The target is a bacterial P-II family nitrogen regulator. Its binding site runs along exposed strands near the C-terminus and takes in the neighbouring sheet, loops and a helix end.

Target sequence: MKIITAVVRPFKLDELRHAIAQLGVQGVTVTEVYEAEHGPRAKLEIAVDDTIVEPVLEAIANVSRTGRIGDGKIFVGNLEQAIRIRTGETGTAAT

Starting minibinder, 83 residues: SVEELLEELRRVPSSKEALIEQLIRIIRAARGDRSIILRALRIFAERARSSGIPVVAKLSEDGEYIYVYPPPSGGDWESYEIN

Predicted structure:
Amino acid sequence: MKIITAVVRPFKLDELRHAIAQLGVQGVTVTEVYEAEHGPRAKLEIAVDDTIVEPVLEAIANVSRTGRIGDGKIFVGNLEQAIRIRTGETGTAAT
Amino acid sequence: SVEELLEELRRVPSSKEALIEQLIRIIRAARGDRSIILRALRIFAERARSSGIPVVAKLSEDGEYIYVYPPPSGGDWESYEIN
């Protein structure tokens, strides 16, 4: 299981969420953040099974790209555990 | 009881996996109680730090999940620029 953190231009958010949802991803958290060099950004945290990491990364990059500096950044880390608070489900079942 | 589980979490963990399992038990017992969840996250952070276990636990921004992952500064992350 991986956690993907994407920091992207806010106006790309709706299209990006739609693209990720079509890949079967439901565990998406969105936050507004501020970058000193670029101003307001959308930060997405996406917990995914290892088998779909690459398609999700591709979707984020393709939707977010404008060709200008500051299109965004993607971070990928190992996810040790995910716990859905309402159900107590863990791991892939939580996502 | 939740208080007994919180006290168990305060003990020195035998492993990363044991520490994470103790957190899971508390979150399940809390049944969504935010006060209990936040107490558990605080104690978890103290135990991980004091025991040198490189993990963090974070409540998601929508409040629906807790994620446990390596610290971003720990070198276990890959990063990509979108161009």

The binder's second strand pairs with the backbone of target residues E80 to I83, and its third strand with target I74 to V76. Its second helix covers target Q81, I83 and I85. All complexes here are models, and all outcomes are predictions drawn from them, not measurements. Each variant mutates the template, meaning the best binder so far.

Q: What do Y65->R and E78->Y do?

A: Predicted affinity stays about level, and the template is unchanged. In the second strand, R65 trades the tyrosine's hydrogen bond to target R84 for one to the backbone of target A94, while placing a positive charge beside R84. These effects may cancel. Binder position 78 bonds to target V76 through its backbone with either side chain.

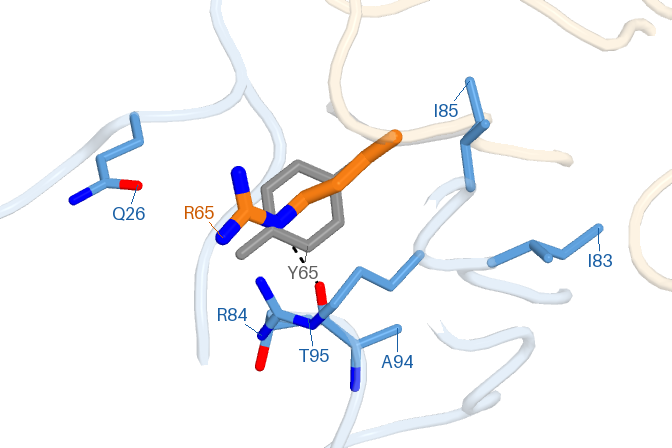
Y65->R near target R84 and A94, with the old side chain gray, the new one orange and target residues blue. The close-ups each come from a single predicted structure, whose polar contacts are dashed; the description keeps to bonds found in a majority of the models.

Q: How does the binder respond to L59->I, G63->M and E81->Q?

A: Predicted affinity falls sharply, so the variant is dropped. Binder L59 and G63 only graze target I85 in the template, while E81 rests against target K73. The variant cannot be placed reliably on the target. One possibility is that the loop needs glycine's flexibility at 63.

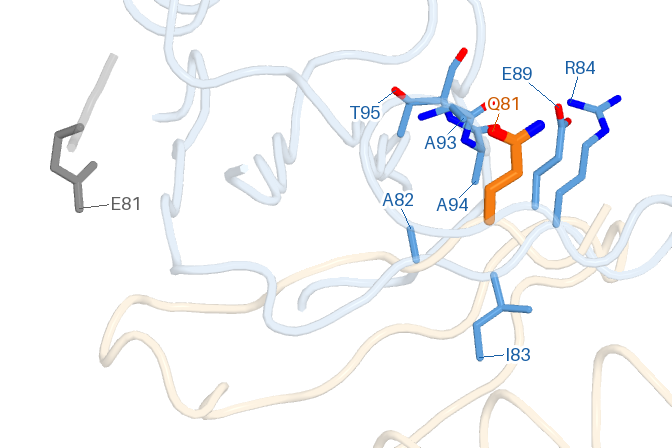
E81->Q overlaid on the template's pose, with target I83, R84 and E89 drawn.

Q: What comes of E64->W with Y80->W?

A: The variant performs much like the template in silico and is not adopted. In the third strand, W80 extends the tyrosine's contact with target I74 to L57 and V76. Both mutated positions keep their backbone hydrogen bonds, but the added hydrophobic contact brings no clear net gain.

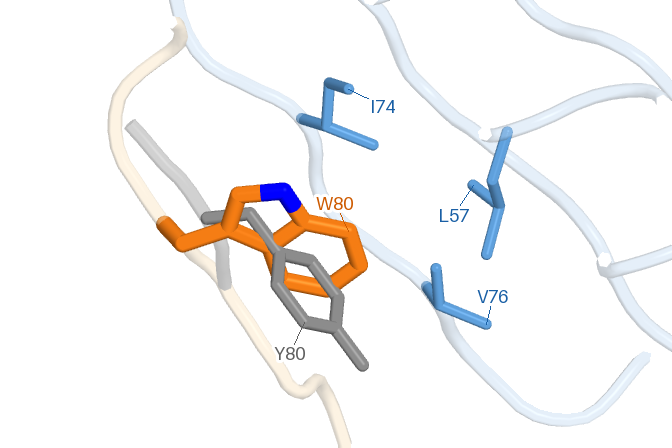
Y80->W beside target L57, I74 and V76.

Q: What happens with L59->I and E61->D?

A: Predicted affinity rises, and this becomes the template. Binder E61 hardly reaches the target, whereas the shorter D61 forms a salt bridge with target R17, pairs with the backbone of V28 and lies against T29. Binder position 59 remains peripheral. The contacts suggest a better-seated loop, although neither mutation is tested alone.

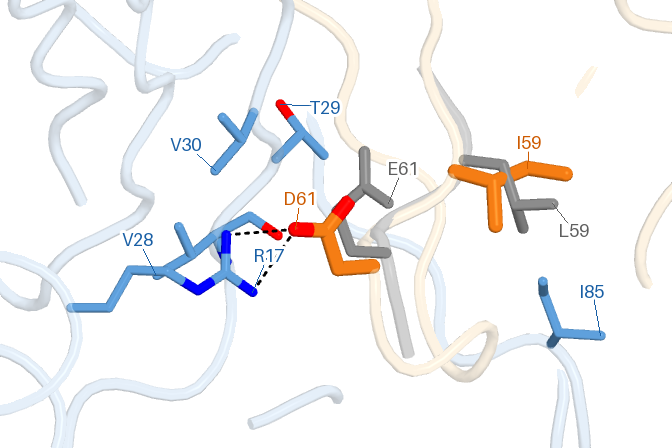
E61->D and L59->I with target R17, V28, T29 and I85.

Q: How do K16->Y and S79->E affect binding?

A: They are predicted to weaken it, and the template stands. Binder Y16 still touches target E80 but cannot replace lysine's salt bridge. Binder E79 gains a salt bridge to target K73 and keeps the contact with F75. Elsewhere, binder K58 loses its bridge to target E45, while D61 gains one to target K43. The losses apparently outweigh the gains.

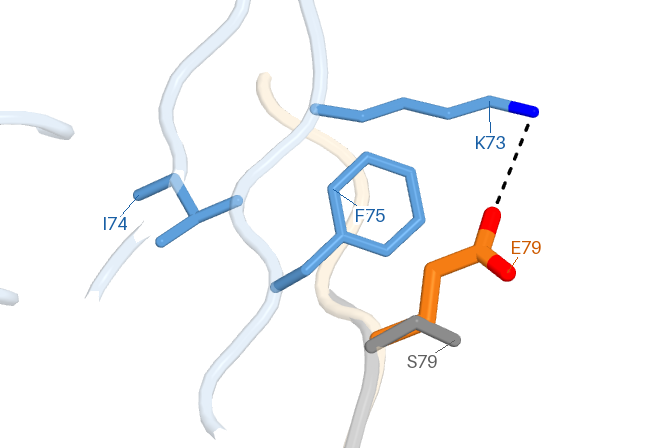
S79->E beside target K73, I74 and F75.

Q: What about I24->H, G63->W, Y67->H and V68->K?

A: This variant is expected to be a far weaker binder and is set aside. In the template, I24 contacts target Q81, I83 and T90, Y67 covers a patch around target A47 and L79, and V68 lies along target E80 and Q81. No dependable complex emerges for the variant. Making these packing residues more polar could be responsible, as could replacing the loop glycine.

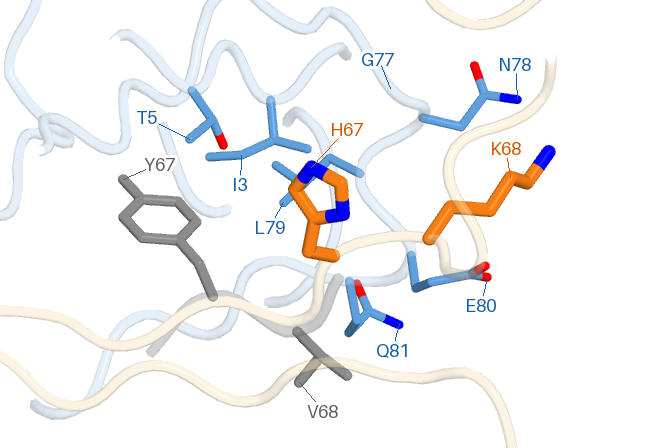
Y67->H and V68->K overlaid on the template's pose near target L79, E80 and Q81.

Q: Where do I24->V, K58->H, Y65->V and S79->E lead?

A: The variant outperforms the template in silico and replaces it. Binder V24 keeps isoleucine's partners, and E79 adds a salt bridge to target K73. Binder H58 gives up a bridge to target E45 but also ends a like-charge approach to K43. The smaller V65 loses the hydrogen bond to target R84, and binder D61 lets go of target R17 and V28. With so many losses, the contacts explain the gain only partly.

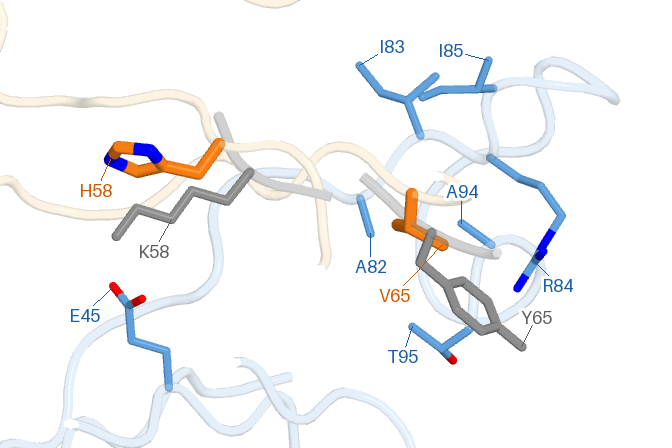
Y65->V and K58->H with target E45, R84 and A94.

Q: What is the effect of L23->P, Y67->W, Y80->R and I82->K?

A: Predicted affinity decreases steeply, and none is kept. Binder I82 nestles among target S64, R65 and D71 to I74, whereas K82 merely brushes G72. Binder P23 largely loses leucine's contact with target I83 and may distort the second helix. Broader packing by W67 and a salt bridge from R80 to target E54 evidently do not compensate.

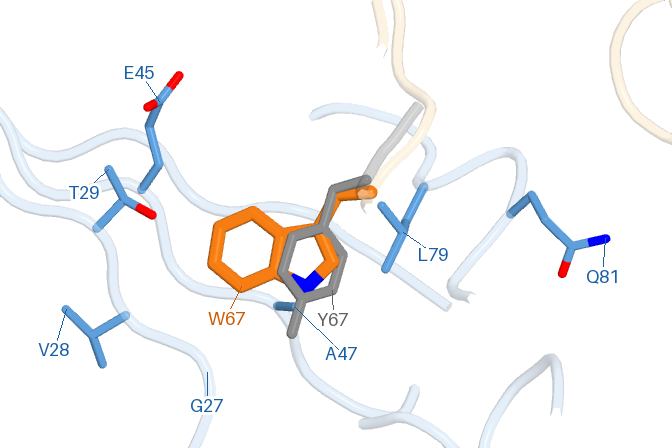
Y67->W among target T29, E45, A47 and L79.

Q: How does a variant with Y67->N, Y69->H and D76->P fare?

A: It underperforms in silico, leaving the template in place. Binder N67 retains target L79 but loses the ring's contacts with A47 and A82. Binder H69 keeps target I3 and the hydrogen bond to E45, but loses L79. Position 76 of the binder stays at the fringe. Either reduced packing or a loop stiffened by proline could account for the decline.

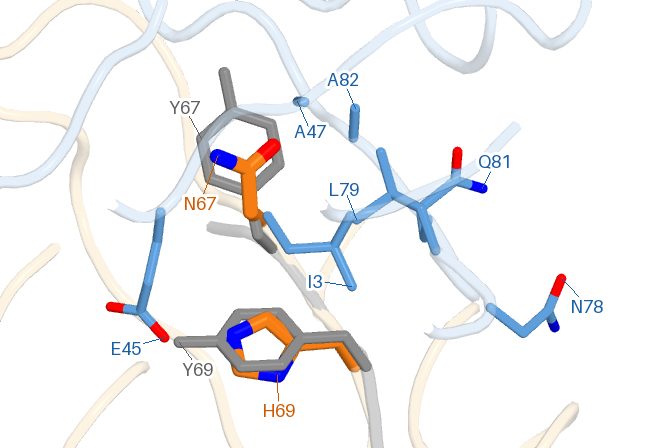
Y67->N and Y69->H with target I3, E45, A47 and L79.

Q: And if Y67->N and Y69->H come with S60->T?

A: Predicted affinity increases, and all three enter the template. Binder N67 and H69 again cover less than the tyrosines, touching target L79 and I3 respectively. Where S60 only skims target T29, T60 sits against target G27, and its neighbour D61 regains the backbone bond to target V28. Threonine's extra methyl group may help settle this loop, though the contrast with the previous variant could also reflect the absence of P76.

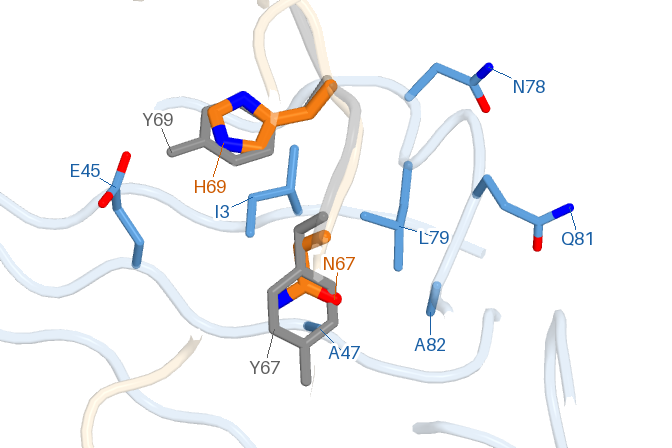
Y67->N and Y69->H near target I3, L79 and A82.

Q: What follows from T60->Y, V68->M and H69->R?

A: A weaker binder is expected, so the template is retained. Binder Y60 reaches beyond target G27 to T29, E45 and A47, and R69 adds a salt bridge to target E45. However, M68 stops packing against target E80, binder D61 loses its bond to target V28, and the second helix sheds contacts with target I83 and T90. The bulkier residues may shift the binder out of its best fit.

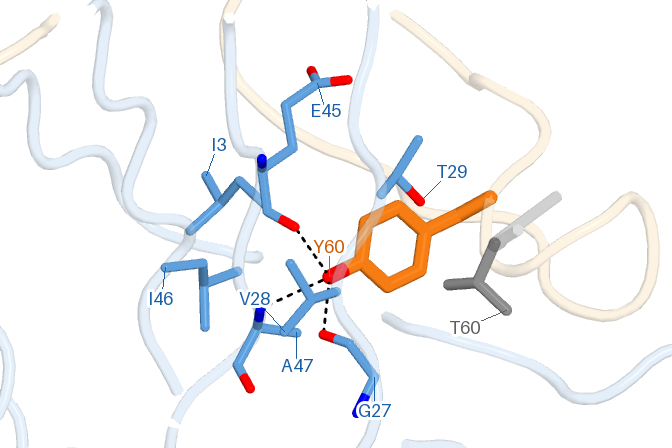
T60->Y with target G27, T29, E45 and A47.

Q: What do D61->N, E64->I, E79->Q and I82->V do together?

A: They are predicted to weaken binding greatly and are discarded. Removing the acids at binder positions 64 and 79 eliminates salt bridges to target R84 and K73, while N61 nearly disengages from target V28 to V30. Binder V82 keeps most of isoleucine's contacts, so the lost acids are the likelier cause.

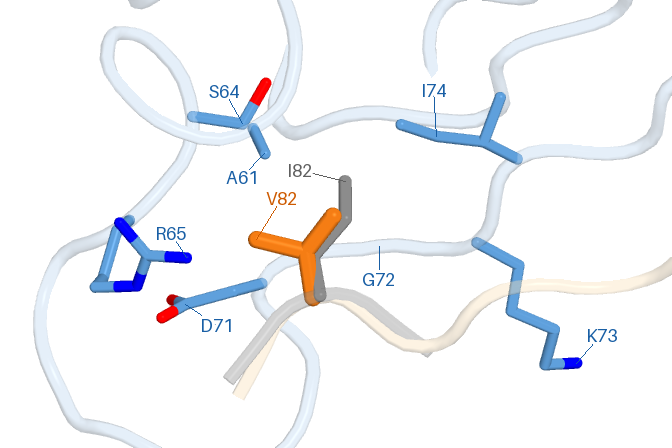
I82->V among target A61, S64, R65, G72 and I74.

Q: How do I27->V, E64->V, V65->S and V68->R compare with the template?

A: Predicted affinity falls far below that of the template, which stays. There, binder I27 contacts target I83 and I85, E64 and V65 engage target R84, and V68 pairs with target E80 and Q81. The variant's placement is uncertain, but weaker hydrophobic packing and a missing salt bridge are plausible explanations.

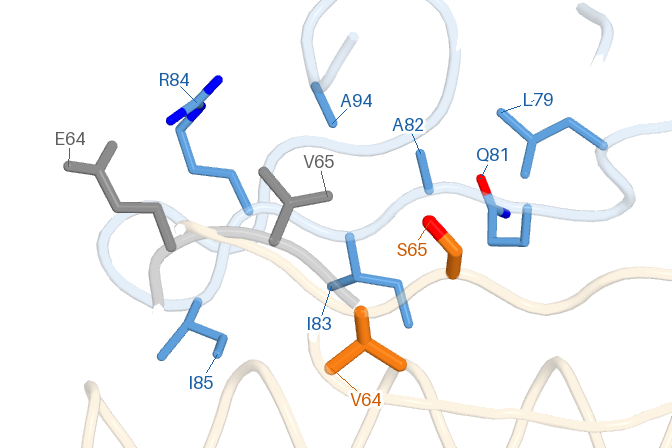
E64->V and V65->S overlaid on the template's pose near target I83, R84 and I85.

Q: What results from I66->L, N67->S and E79->R?

A: Predicted affinity decreases, and the mutations are left behind. Binder L66 preserves the contacts with target I83 and I85, but S67 scarcely reaches target L79. Binder R79 still lies on target F75, yet faces K73 with a like charge in place of a salt bridge. That reversal probably contributes.

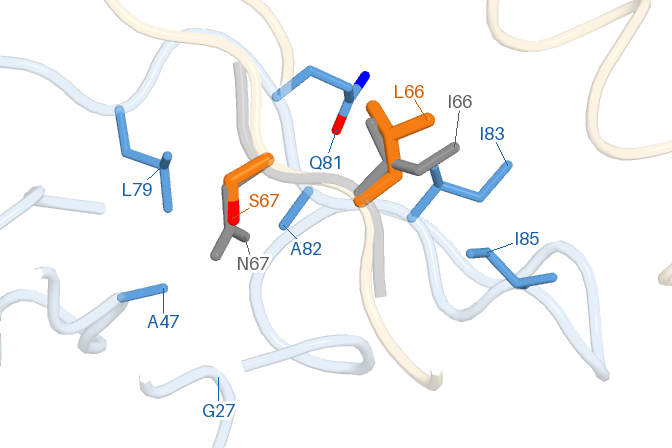
I66->L and N67->S with target L79, I83 and I85.

Q: What if the mutations are N67->V, P70->S, E81->S and I82->N?

A: The variant underperforms by a wide margin in silico and is not carried forward. The polar N82 largely leaves isoleucine's niche beside target R65 and G72, and S81 loses target K73. Binder S70 loses proline's faint contact with target N78. V67 now makes the backbone bonds to target E80 and Q81 that V68 makes in the template, suggesting that the strand slips in register.

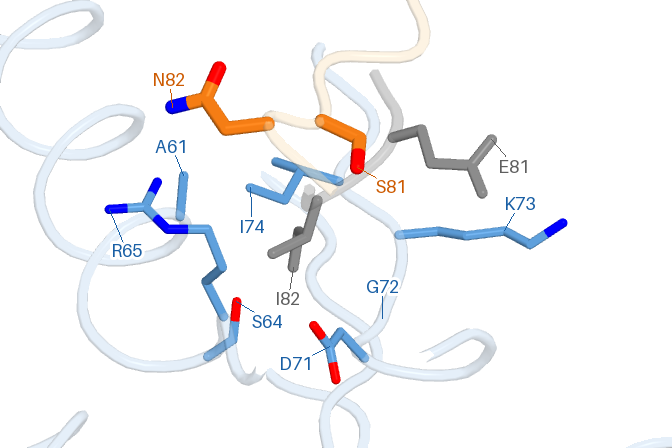
I82->N and E81->S near target R65, G72 and K73.

Q: How do E64->H, V65->L and D76->S turn out?

A: The trio is predicted to weaken binding, so the template holds. Binder H64 keeps the backbone bond to target I85 but loses the salt bridge to R84. L65 adds contact with target A94, position 76 remains marginal, and binder I27 parts from target I85. The missing charge may matter more than the extra packing.

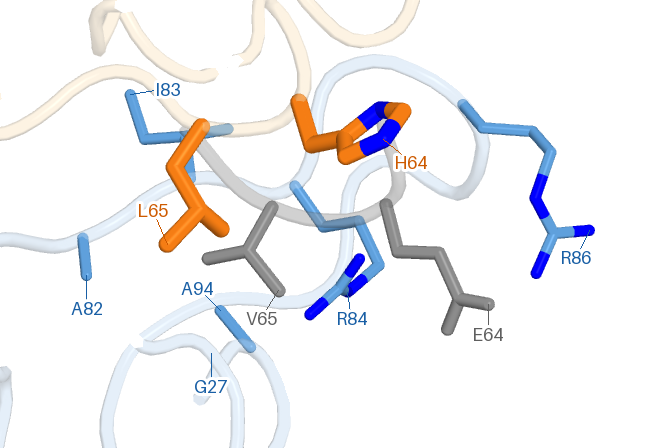
V65->L and E64->H beside target R84 and A94.

Q: What happens with I27->V, N67->I, D76->V and I82->D?

A: A much weaker binder is expected, and the variant is rejected. In the template, I27 meets target I83 and I85, N67 meets target L79, and D76 makes little contact. Modelling gives no trustworthy arrangement for the variant. A charge replacing the well-packed I82, close to target D71, is a reasonable suspect, but its effect is not isolated.

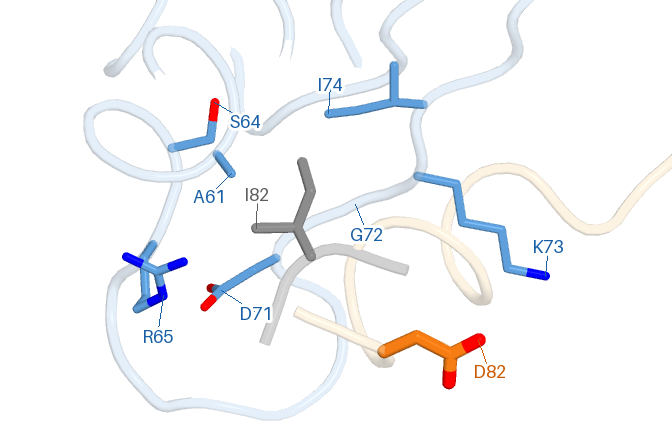
I82->D overlaid on the template's pose among target R65, D71, G72 and I74.

The best design overall is the template formed by adding S60->T, Y67->N and Y69->H. It also carries L59->I, E61->D, I24->V, K58->H, Y65->V and S79->E. Its predicted affinity is far above that of the starting binder, and its interface is modelled with confidence.

Final sequence: SVEELLEELRRVPSSKEALIEQLVRIIRAARGDRSIILRALRIFAERARSSGIPVVAHITDDGEVINVHPPPSGGDWEEYEIN

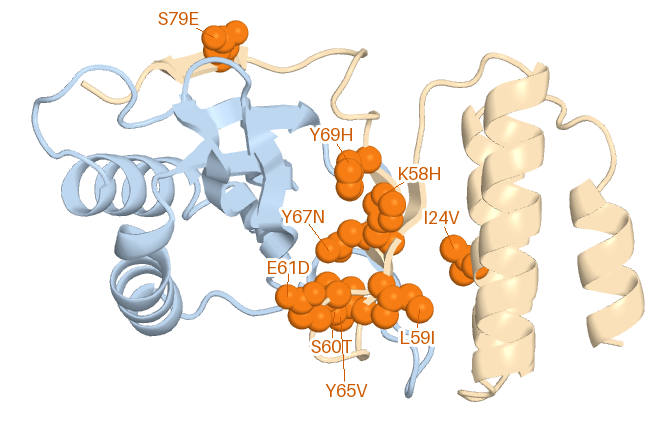
The final complex, with the target pale blue, the binder pale orange and side chains that differ from the start as orange spheres.

Against this target, the predictions favor backbone pairing along two stretches: binder positions 64, 66 and 68 with target E80 to I85, and binder positions 78, 80 and 82 with target G72 to V76. Hydrophobic side chains support that pairing, with aliphatic residues at binder 23, 24, 27 and 66 around target I83 and I85, valine at 68, and aromatics at 77 and 80. Isoleucine suits the niche occupied by binder 82.

The predictions also favor complementary charges, with binder K16 facing target E80, binder E64 facing target R84, and binder E79 facing target K73. Compact T60 and D61 suit the binder loop beside target G27 to V30, and with these present, positions 67 and 69 need not be tyrosines.

Changes to avoid include removing those charges, putting polar or charged residues at binder 82, lengthening the side chain at 68, adding bulk at G63 and placing proline in the second helix. Each appears only alongside other mutations, so its individual cost remains an inference.